# Redesigning a minibinder against a nucleoside phosphorylase domain-containing protein

The target is a nucleoside phosphorylase domain-containing protein from the bacterial candidate phyla.

Target sequence: MKILIVCATPGELKTVKSQIKSLNLKTKLQIDYLCTGMGNYAMIFALTKYLTQHAQEEFFLVNIGVCGYYTSSIPPKLLQIGRIKNLATSKELLPPLPFLFGEVASIYSSEVPMTRWNIDGEGFVDMESWGFELVADHFRFPRLLLKVPCDKVGEETLNFDRTLALSKLAQGINYQDLIQKILSRAEKSYH

Starting binder: SSFYSNLSPEEQAALARNMRVAANGGSGFDDDDSDDESDDVSDEERRAAAERATDIAIELLSEHGAFSSEEDAEEARAFFQSFYQ

The predicted pose of the binder on its target:
Amino acid sequence: MKILIVCATPGELKTVKSQIKSLNLKTKLQIDYLCTGMGNYAMIFALTKYLTQHAQEEFFLVNIGVCGYYTSSIPPKLLQIGRIKNLATSKELLPPLPFLFGEVASIYSSEVPMTRWNIDGEGFVDMESWGFELVADHFRFPRLLLKVPCDKVGEETLNFDRTLALSKLAQGINYQDLIQKILSRAEKSYH
Amino acid sequence: SSFYSNLSPEEQAALARNMRVAANGGSGFDDDDSDDESDDVSDEERRAAAERATDIAIELLSEHGAFSSEEDAEEARAFFQSFYQ
Repeated sequence: MKILIVCATPGELKTVKSQIKSLNLKTKLQIDYLCTGMGNYAMIFALTKYLTQHAQEEFFLVNIGVCGYYTSSIPPKLLQIGRIKNLATSKELLPPLPFLFGEVASIYSSEVPMTRWNIDGEGFVDMESWGFELVADHFRFPRLLLKVPCDKVGEETLNFDRTLALSKLAQGINYQDLIQKILSRAEKSYH
Repeated sequence: SSFYSNLSPEEQAALARNMRVAANGGSGFDDDDSDDESDDVSDEERRAAAERATDIAIELLSEHGAFSSEEDAEEARAFFQSFYQ
């Protein structure tokens, strides 16, 4: 089994890869990294292409990235996604929860950055989680979707601070604990 | 009537930019791991993988309501195909 870390942008991928490579892990790990491009369709194309090229391999897939938020209080540092709504189609997906790792949340998914919150109530938004889940479910791989809220929808999105967002991504996830939980799950029988 | 019926013109432009990144594996970005591209894969194997990926992507998008017509699906197919000739 390999772990596939899937990020939409080179900055996100470089950040996550740097955090994981700095770990002192005692086991030989097979970790692959994929940058897909932003947006659900780019995610669908790139992830499907990667998985079909590696059709003989078993994966645990991890989508990691930042997201926008619209909340009255300070958002959690880390979300684990359990429900996704595609803003363009209104279709929903329900990712599995292989283990608990962050605050379980719902997210909206859009092809472009949401610069105005035109949805009733509070929530979170990203640009690729729907596409990731759609493909991961098709291939029936175990997976985990992790999003770090970084910008309040509105002026922070319009004046997006990439350095701050990537800093929050680096600090918002316990990467040692993540890898250990994935490996612990893989050692258990589930037939 | 277009494949983009659920997307604004801004969203369509963003998709095209993002698909170019996806097709090129992040070409033009500054990173520490720039030599991880494989040139071992033949052009035939790359095209075959991209064709399978396009077929699966169109099927998934259709099943989940991304297209309002068969015409939209065919336009989407042609769009994805333009990135891996």

Every structure and outcome here comes from computational prediction, not from an assay.

## Step 1: Ala22Leu + Phe29Tyr

In the starting binder, Ala22 grazes target Thr36, Ala42 and Ala46, while loop residue Phe29 rests on target Pro10. Predicted binding is reduced, so the start remains the current lead. The variant has no reliable modelled position on the target. Leucine may crowd the space around position 22, though the tyrosine could also be responsible.

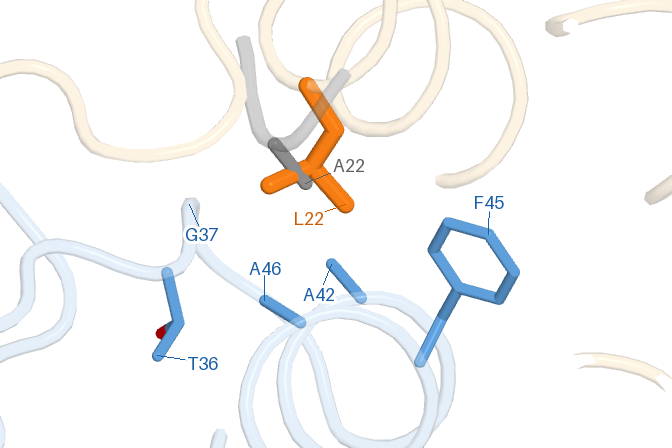
Ala22Leu near target Thr36, Ala42 and Ala46, with the old side chain gray, the new one orange and target residues blue. In every panel, a dashed line is a polar contact in that particular model; the text goes by what most predictions agree on, which may be fewer bonds.

## Step 2: Glu11Asp + Ala57Glu

Binder Glu11, in the first helix, lies against target Val112, and binder Ala57, in the second, just reaches target Ile44. The pair is computed to be strongly unfavorable and is dropped. No dependable complex emerges, but burying a charge beside a nonpolar isoleucine is a plausible cost.

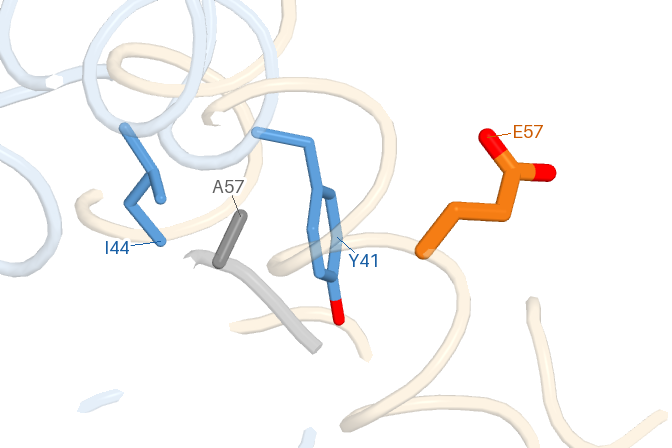
Ala57Glu beside target Tyr41 and Ile44, with the variant laid onto the earlier design's pose.

## Step 3: Glu10Val + Ala53Glu

Binder Glu10 has no lasting partner, whereas Ala53, on the second helix, sits against target Thr48 and Lys49. This variant scores below the current lead and is set aside. Its placement is uncertain. Glutamate might pair with a lysine in principle, but this site may be too tight for it.

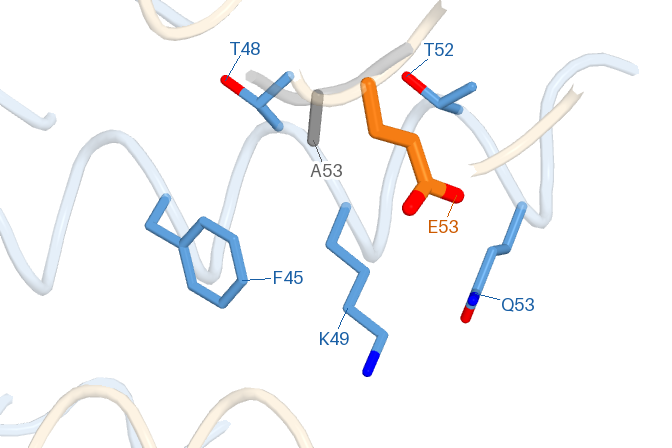
Ala53Glu among target Phe45, Thr48 and Lys49.

## Step 4: Leu15Ser + Ala53Tyr

Leu15, on the binder's first helix, leans on target Tyr41, and binder Ala53 meets target Thr48 and Lys49. Predicted affinity decreases, and neither change is kept. With no trustworthy complex to inspect, two explanations remain open: serine gives up a hydrophobic contact, or tyrosine overfills the alanine's space.

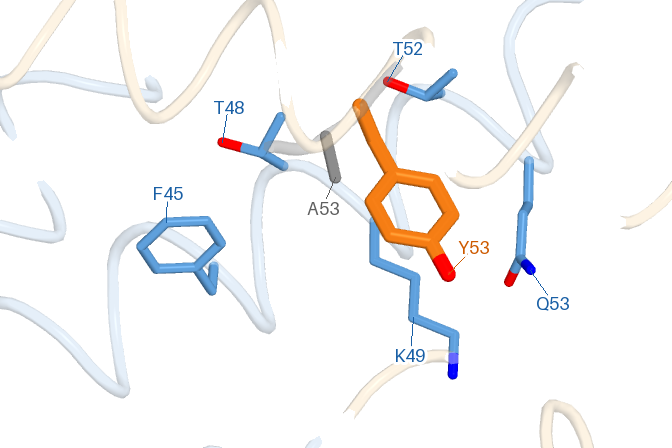
Ala53Tyr with target Phe45, Thr48, Lys49 and Thr52.

## Step 5: Ala49Val + Ile56Met + Phe80Tyr

On the binder's second helix, Ala49 brushes target Thr52 and Gln53, and Ile56 contacts target Thr48 and His138. Phe80, on its third helix, meets target Tyr41. The combination is disfavored by the calculation and discarded. The binding geometry is unresolved, but each replacement is longer or bulkier, which may disturb a close fit.

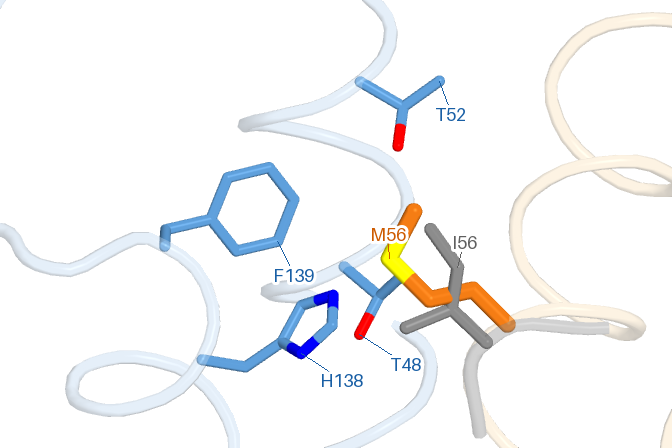
Ile56Met near target Thr48, Thr52, His138 and Phe139.

## Step 6: Phe3Met + Glu11Gln + Ser27Lys

Binder Phe3, in the N-terminal loop, and Ser27, in the first helix, make no consistent contact. Binder Glu11 touches target Val112. Predicted affinity increases sharply, and this variant becomes the current lead.

Met3 nestles among target Tyr41, Thr89, Glu111 and Trp130. Gln11 keeps the contact with target Val112, and Lys27 finds no regular partner. Elsewhere, binder Ala22 settles on target Ala46, and the backbones of binder Ala22 and Ala23 hydrogen-bond to target Lys49. Flexible methionine probably fits this partly aromatic patch better than a rigid ring does, although the other two changes also make the binder less negative and may contribute.

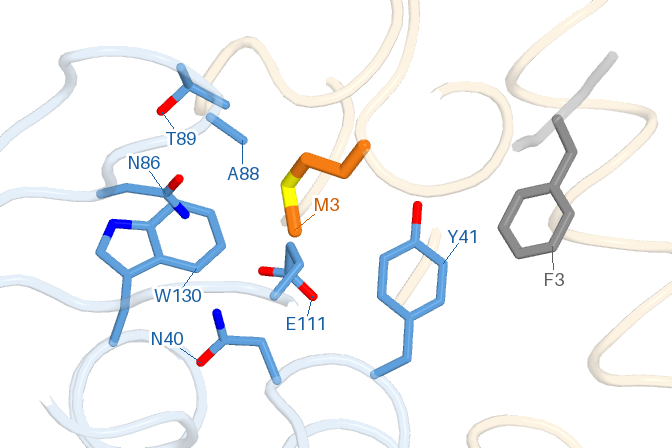
Phe3Met among target Tyr41, Thr89, Glu111 and Trp130, with the old binder laid onto the new pose.

## Step 7: Val41Phe + Arg46Asn

Binder Val41, in the long loop, and Arg46, early in the second helix, both only skim target Gln53. The variant scores above the current lead and replaces it.

Binder Phe41 now lies against target Gln53 and His54, and Asn46 hydrogen-bonds to that same glutamine. A broad ring and a short amide plausibly suit this polar edge in complementary ways. Binder Asp35 also gains a salt bridge to target Lys21, while binder Ala49 and Ala76 meet target Lys49 and Tyr41, respectively. The two backbone hydrogen bonds gained in step 6 disappear.

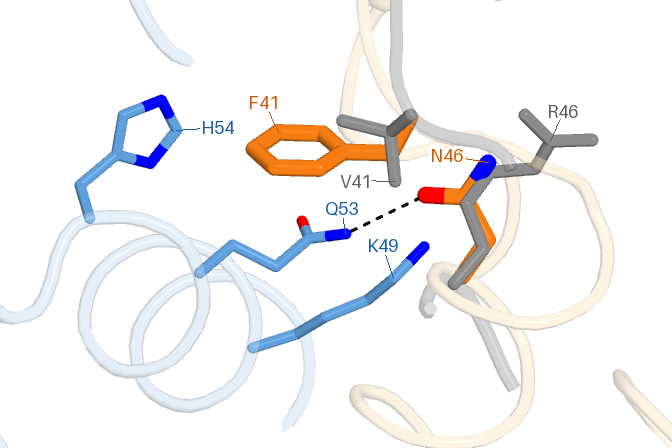
Val41Phe + Arg46Asn beside target Lys49, Gln53 and His54.

## Step 8: Met3Phe + Thr54Leu + Ile56Phe

In the current lead, Met3 contacts target Asn40, Tyr41, Thr89, Glu111 and Trp130. Binder Thr54 lightly touches target Phe45, and binder Ile56 rests on target Thr48 and His138. Predicted binding is greatly reduced, so the current lead stands. The variant cannot be placed reliably. Extra bulk on the second helix may compound the loss of methionine.

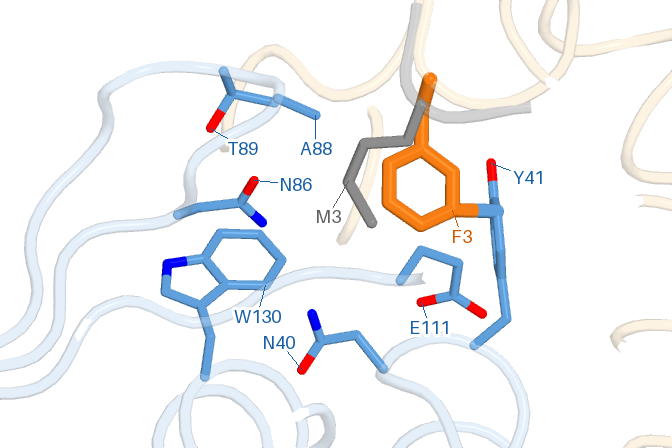
Met3Phe with target Asn40, Tyr41, Thr89, Glu111 and Trp130.

## Step 9: Ala53Ile + Ile56Thr + Phe80Trp

Binder Ala53 is tucked against target Phe45, Thr48 and Lys49, and binder Ile56 against target Thr48 and His138. Binder Phe80 spans target Tyr41 and Phe45. This set is strongly disfavored by the calculation and rejected. No convincing complex is available, but crowding at positions 53 and 80, or lost nonpolar surface at 56, could account for the result.

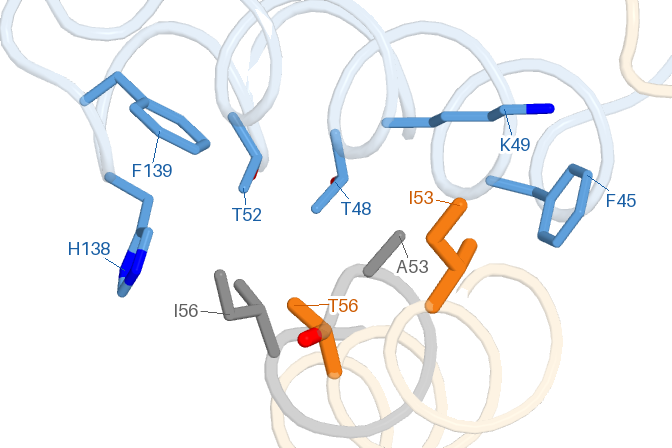
Ala53Ile + Ile56Thr near target Phe45, Thr48, Lys49 and His138.

## Step 10: Gly26Phe + Leu61Asn

Gly26, late in the binder's first helix, shares a backbone hydrogen bond with target Cys35. Binder Leu61 sits against target Tyr41, Ile44 and Trp130. The variant scores far below the current lead and goes no further. Its arrangement is uncertain. Polar asparagine is probably a poor match for that hydrophobic cluster, and the new ring at position 26 may also clash.

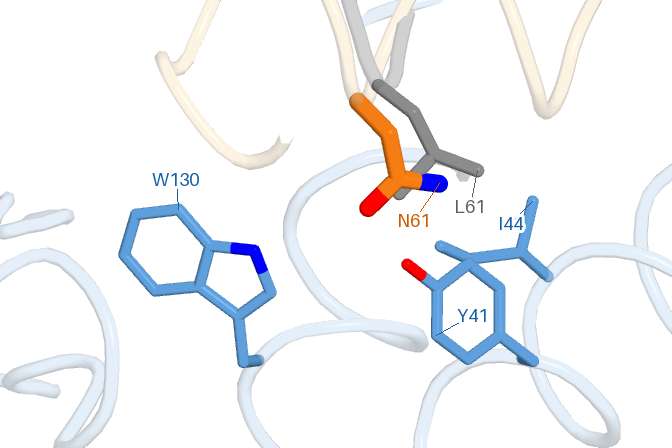
Leu61Asn facing target Tyr41, Ile44 and Trp130.

## Step 11: Asp35Glu + Asn46Gln

Binder Asp35 forms a salt bridge with target Lys21, and binder Asn46 hydrogen-bonds to target Gln53. Each side chain grows by one carbon. Predicted binding is essentially unchanged, and the current lead is retained. Gln46 hydrogen-bonds to both target Lys49 and Gln53, but Glu35 loses the salt bridge, so gain and loss may cancel.

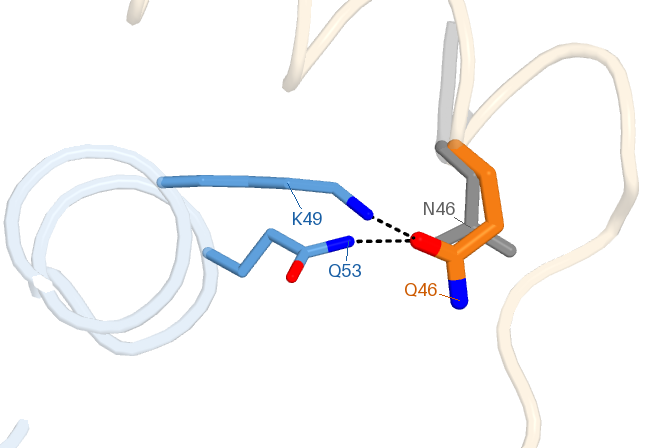
Asn46Gln beside target Lys49 and Gln53.

## Step 12: Met3Phe + Phe41Val

Both changes restore starting residues. Binder Met3 occupies the patch around target Tyr41 and Trp130, and binder Phe41 covers target Gln53 and His54. The reversal is computed to be unfavorable and is not adopted.

Phe3 reaches target Tyr41, Ala88 and Glu111 but misses Asn40, Thr89 and Trp130. Binder Val41 holds no contact, and binder Ala76 leaves target Tyr41. Poorer packing at either changed site could explain the decline.

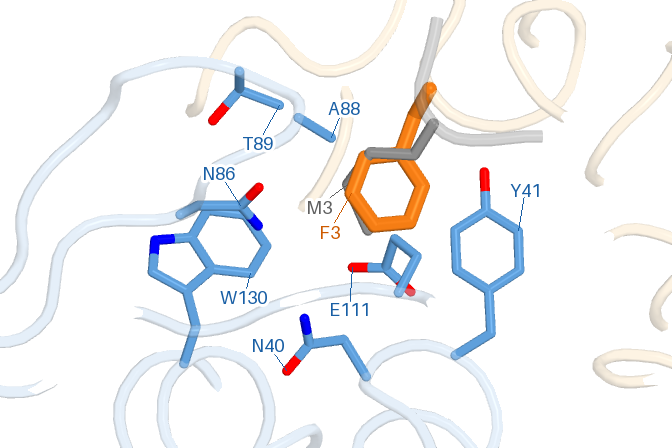
Met3Phe near target Tyr41, Ala88, Glu111 and Trp130.

## Step 13: Gly26Asn + Asp31Glu

Binder Gly26 meets target Cys35 backbone to backbone, while binder Asp31, in the long loop, has no stable partner. Predicted binding is improved, and both changes pass into the current lead.

Asn26 lies against target Cys35 and hydrogen-bonds to its backbone, and binder Ala22 now touches that cysteine too. Glu31 stays unengaged, making asparagine the likelier contributor, perhaps because it adds packing while still satisfying the target strand's backbone. The gain comes despite lost contacts: binder Asn18's hydrogen bond to target Met38, binder Met19's packing against target Tyr41, and binder Asp35's salt bridge.

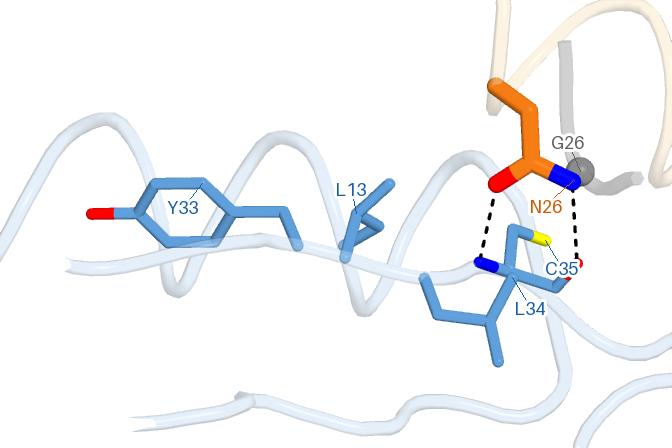
Gly26Asn alongside target Leu13, Tyr33, Leu34 and Cys35.

## Step 14: Met3Phe + Gly25Asn

Binder Met3 still fills its patch by target Tyr41 and Trp130, and Gly25, in the binder's first helix, grazes target Pro10. Predicted affinity decreases, leaving the current lead in place.

Phe3 again contacts only target Tyr41, Ala88 and Glu111. Asn25 meets target Cys35, while binder Ala22 and Asn26 lose their hold on it. The new asparagine may displace its neighbors, and phenylalanine may again fit less well than methionine.

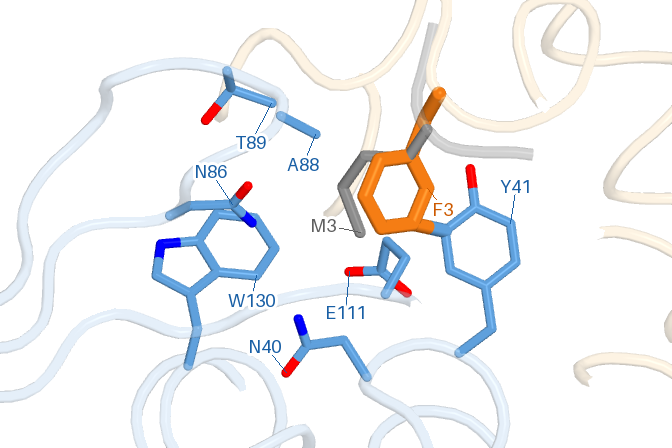
Met3Phe amid target Tyr41, Ala88, Thr89 and Glu111.

## Step 15: Tyr4His + Asp33Pro + Ala53Leu

In the binder's loops, Tyr4 rests on target Tyr41, and Asp33 forms salt bridges with target Lys17 and Lys21. Binder Ala53 faces target Phe45, Thr48 and Lys49. These changes are computed to be highly unfavorable and are abandoned. No reliable complex shows why, but proline removes a complementary charge, histidine offers a smaller ring, and leucine may be too large.

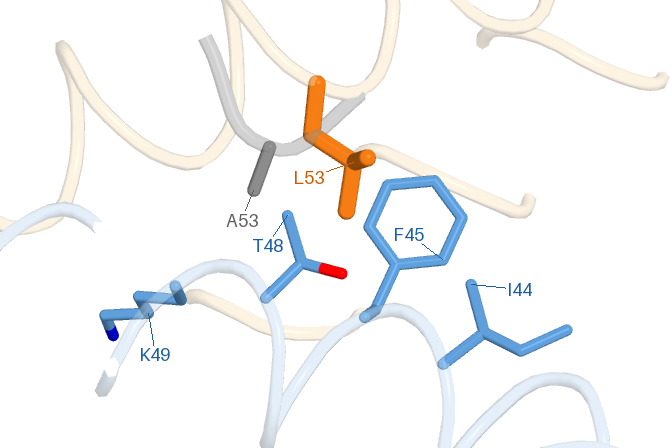
Ala53Leu among target Ile44, Phe45, Thr48 and Lys49.

## What this target wants from a binder

The best design comes from step 13, with predicted binding far above that of the start. It carries Phe3Met + Glu11Gln + Gly26Asn + Ser27Lys + Asp31Glu + Val41Phe + Arg46Asn.

Final binder: SSMYSNLSPEQQAALARNMRVAANGNKGFDEDDSDDESDDFSDEENRAAAERATDIAIELLSEHGAFSSEEDAEEARAFFQSFYQ

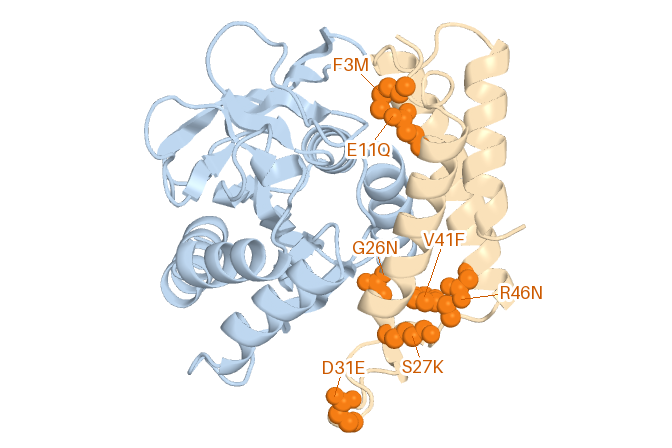
The final complex, with the target pale blue, the binder pale orange and side chains that differ from the start as orange spheres.

The predictions favor hydrophobic and aromatic coverage of target Tyr41, Phe45, Trp130 and His138, supplied by binder Tyr4, Leu15, Met19, Ile56, Leu60, Leu61 and Phe80. Around that core, they favor a binder with flexible methionine at 3, asparagine at 26 against target Cys35, and an aromatic ring at 41 with an amide at 46 beside target Gln53. Binder Asp33 supplies a negative charge for target Lys17 and Lys21.

Because changes always come in groups, each single-position preference is an inference. The most consistent are to keep binder Ala53 small, since every variant with a larger residue there is disfavored, and to avoid phenylalanine at 3. The predictions also caution against charge at binder position 57, polar residues at 15 or 61, and added bulk at 56 or 80.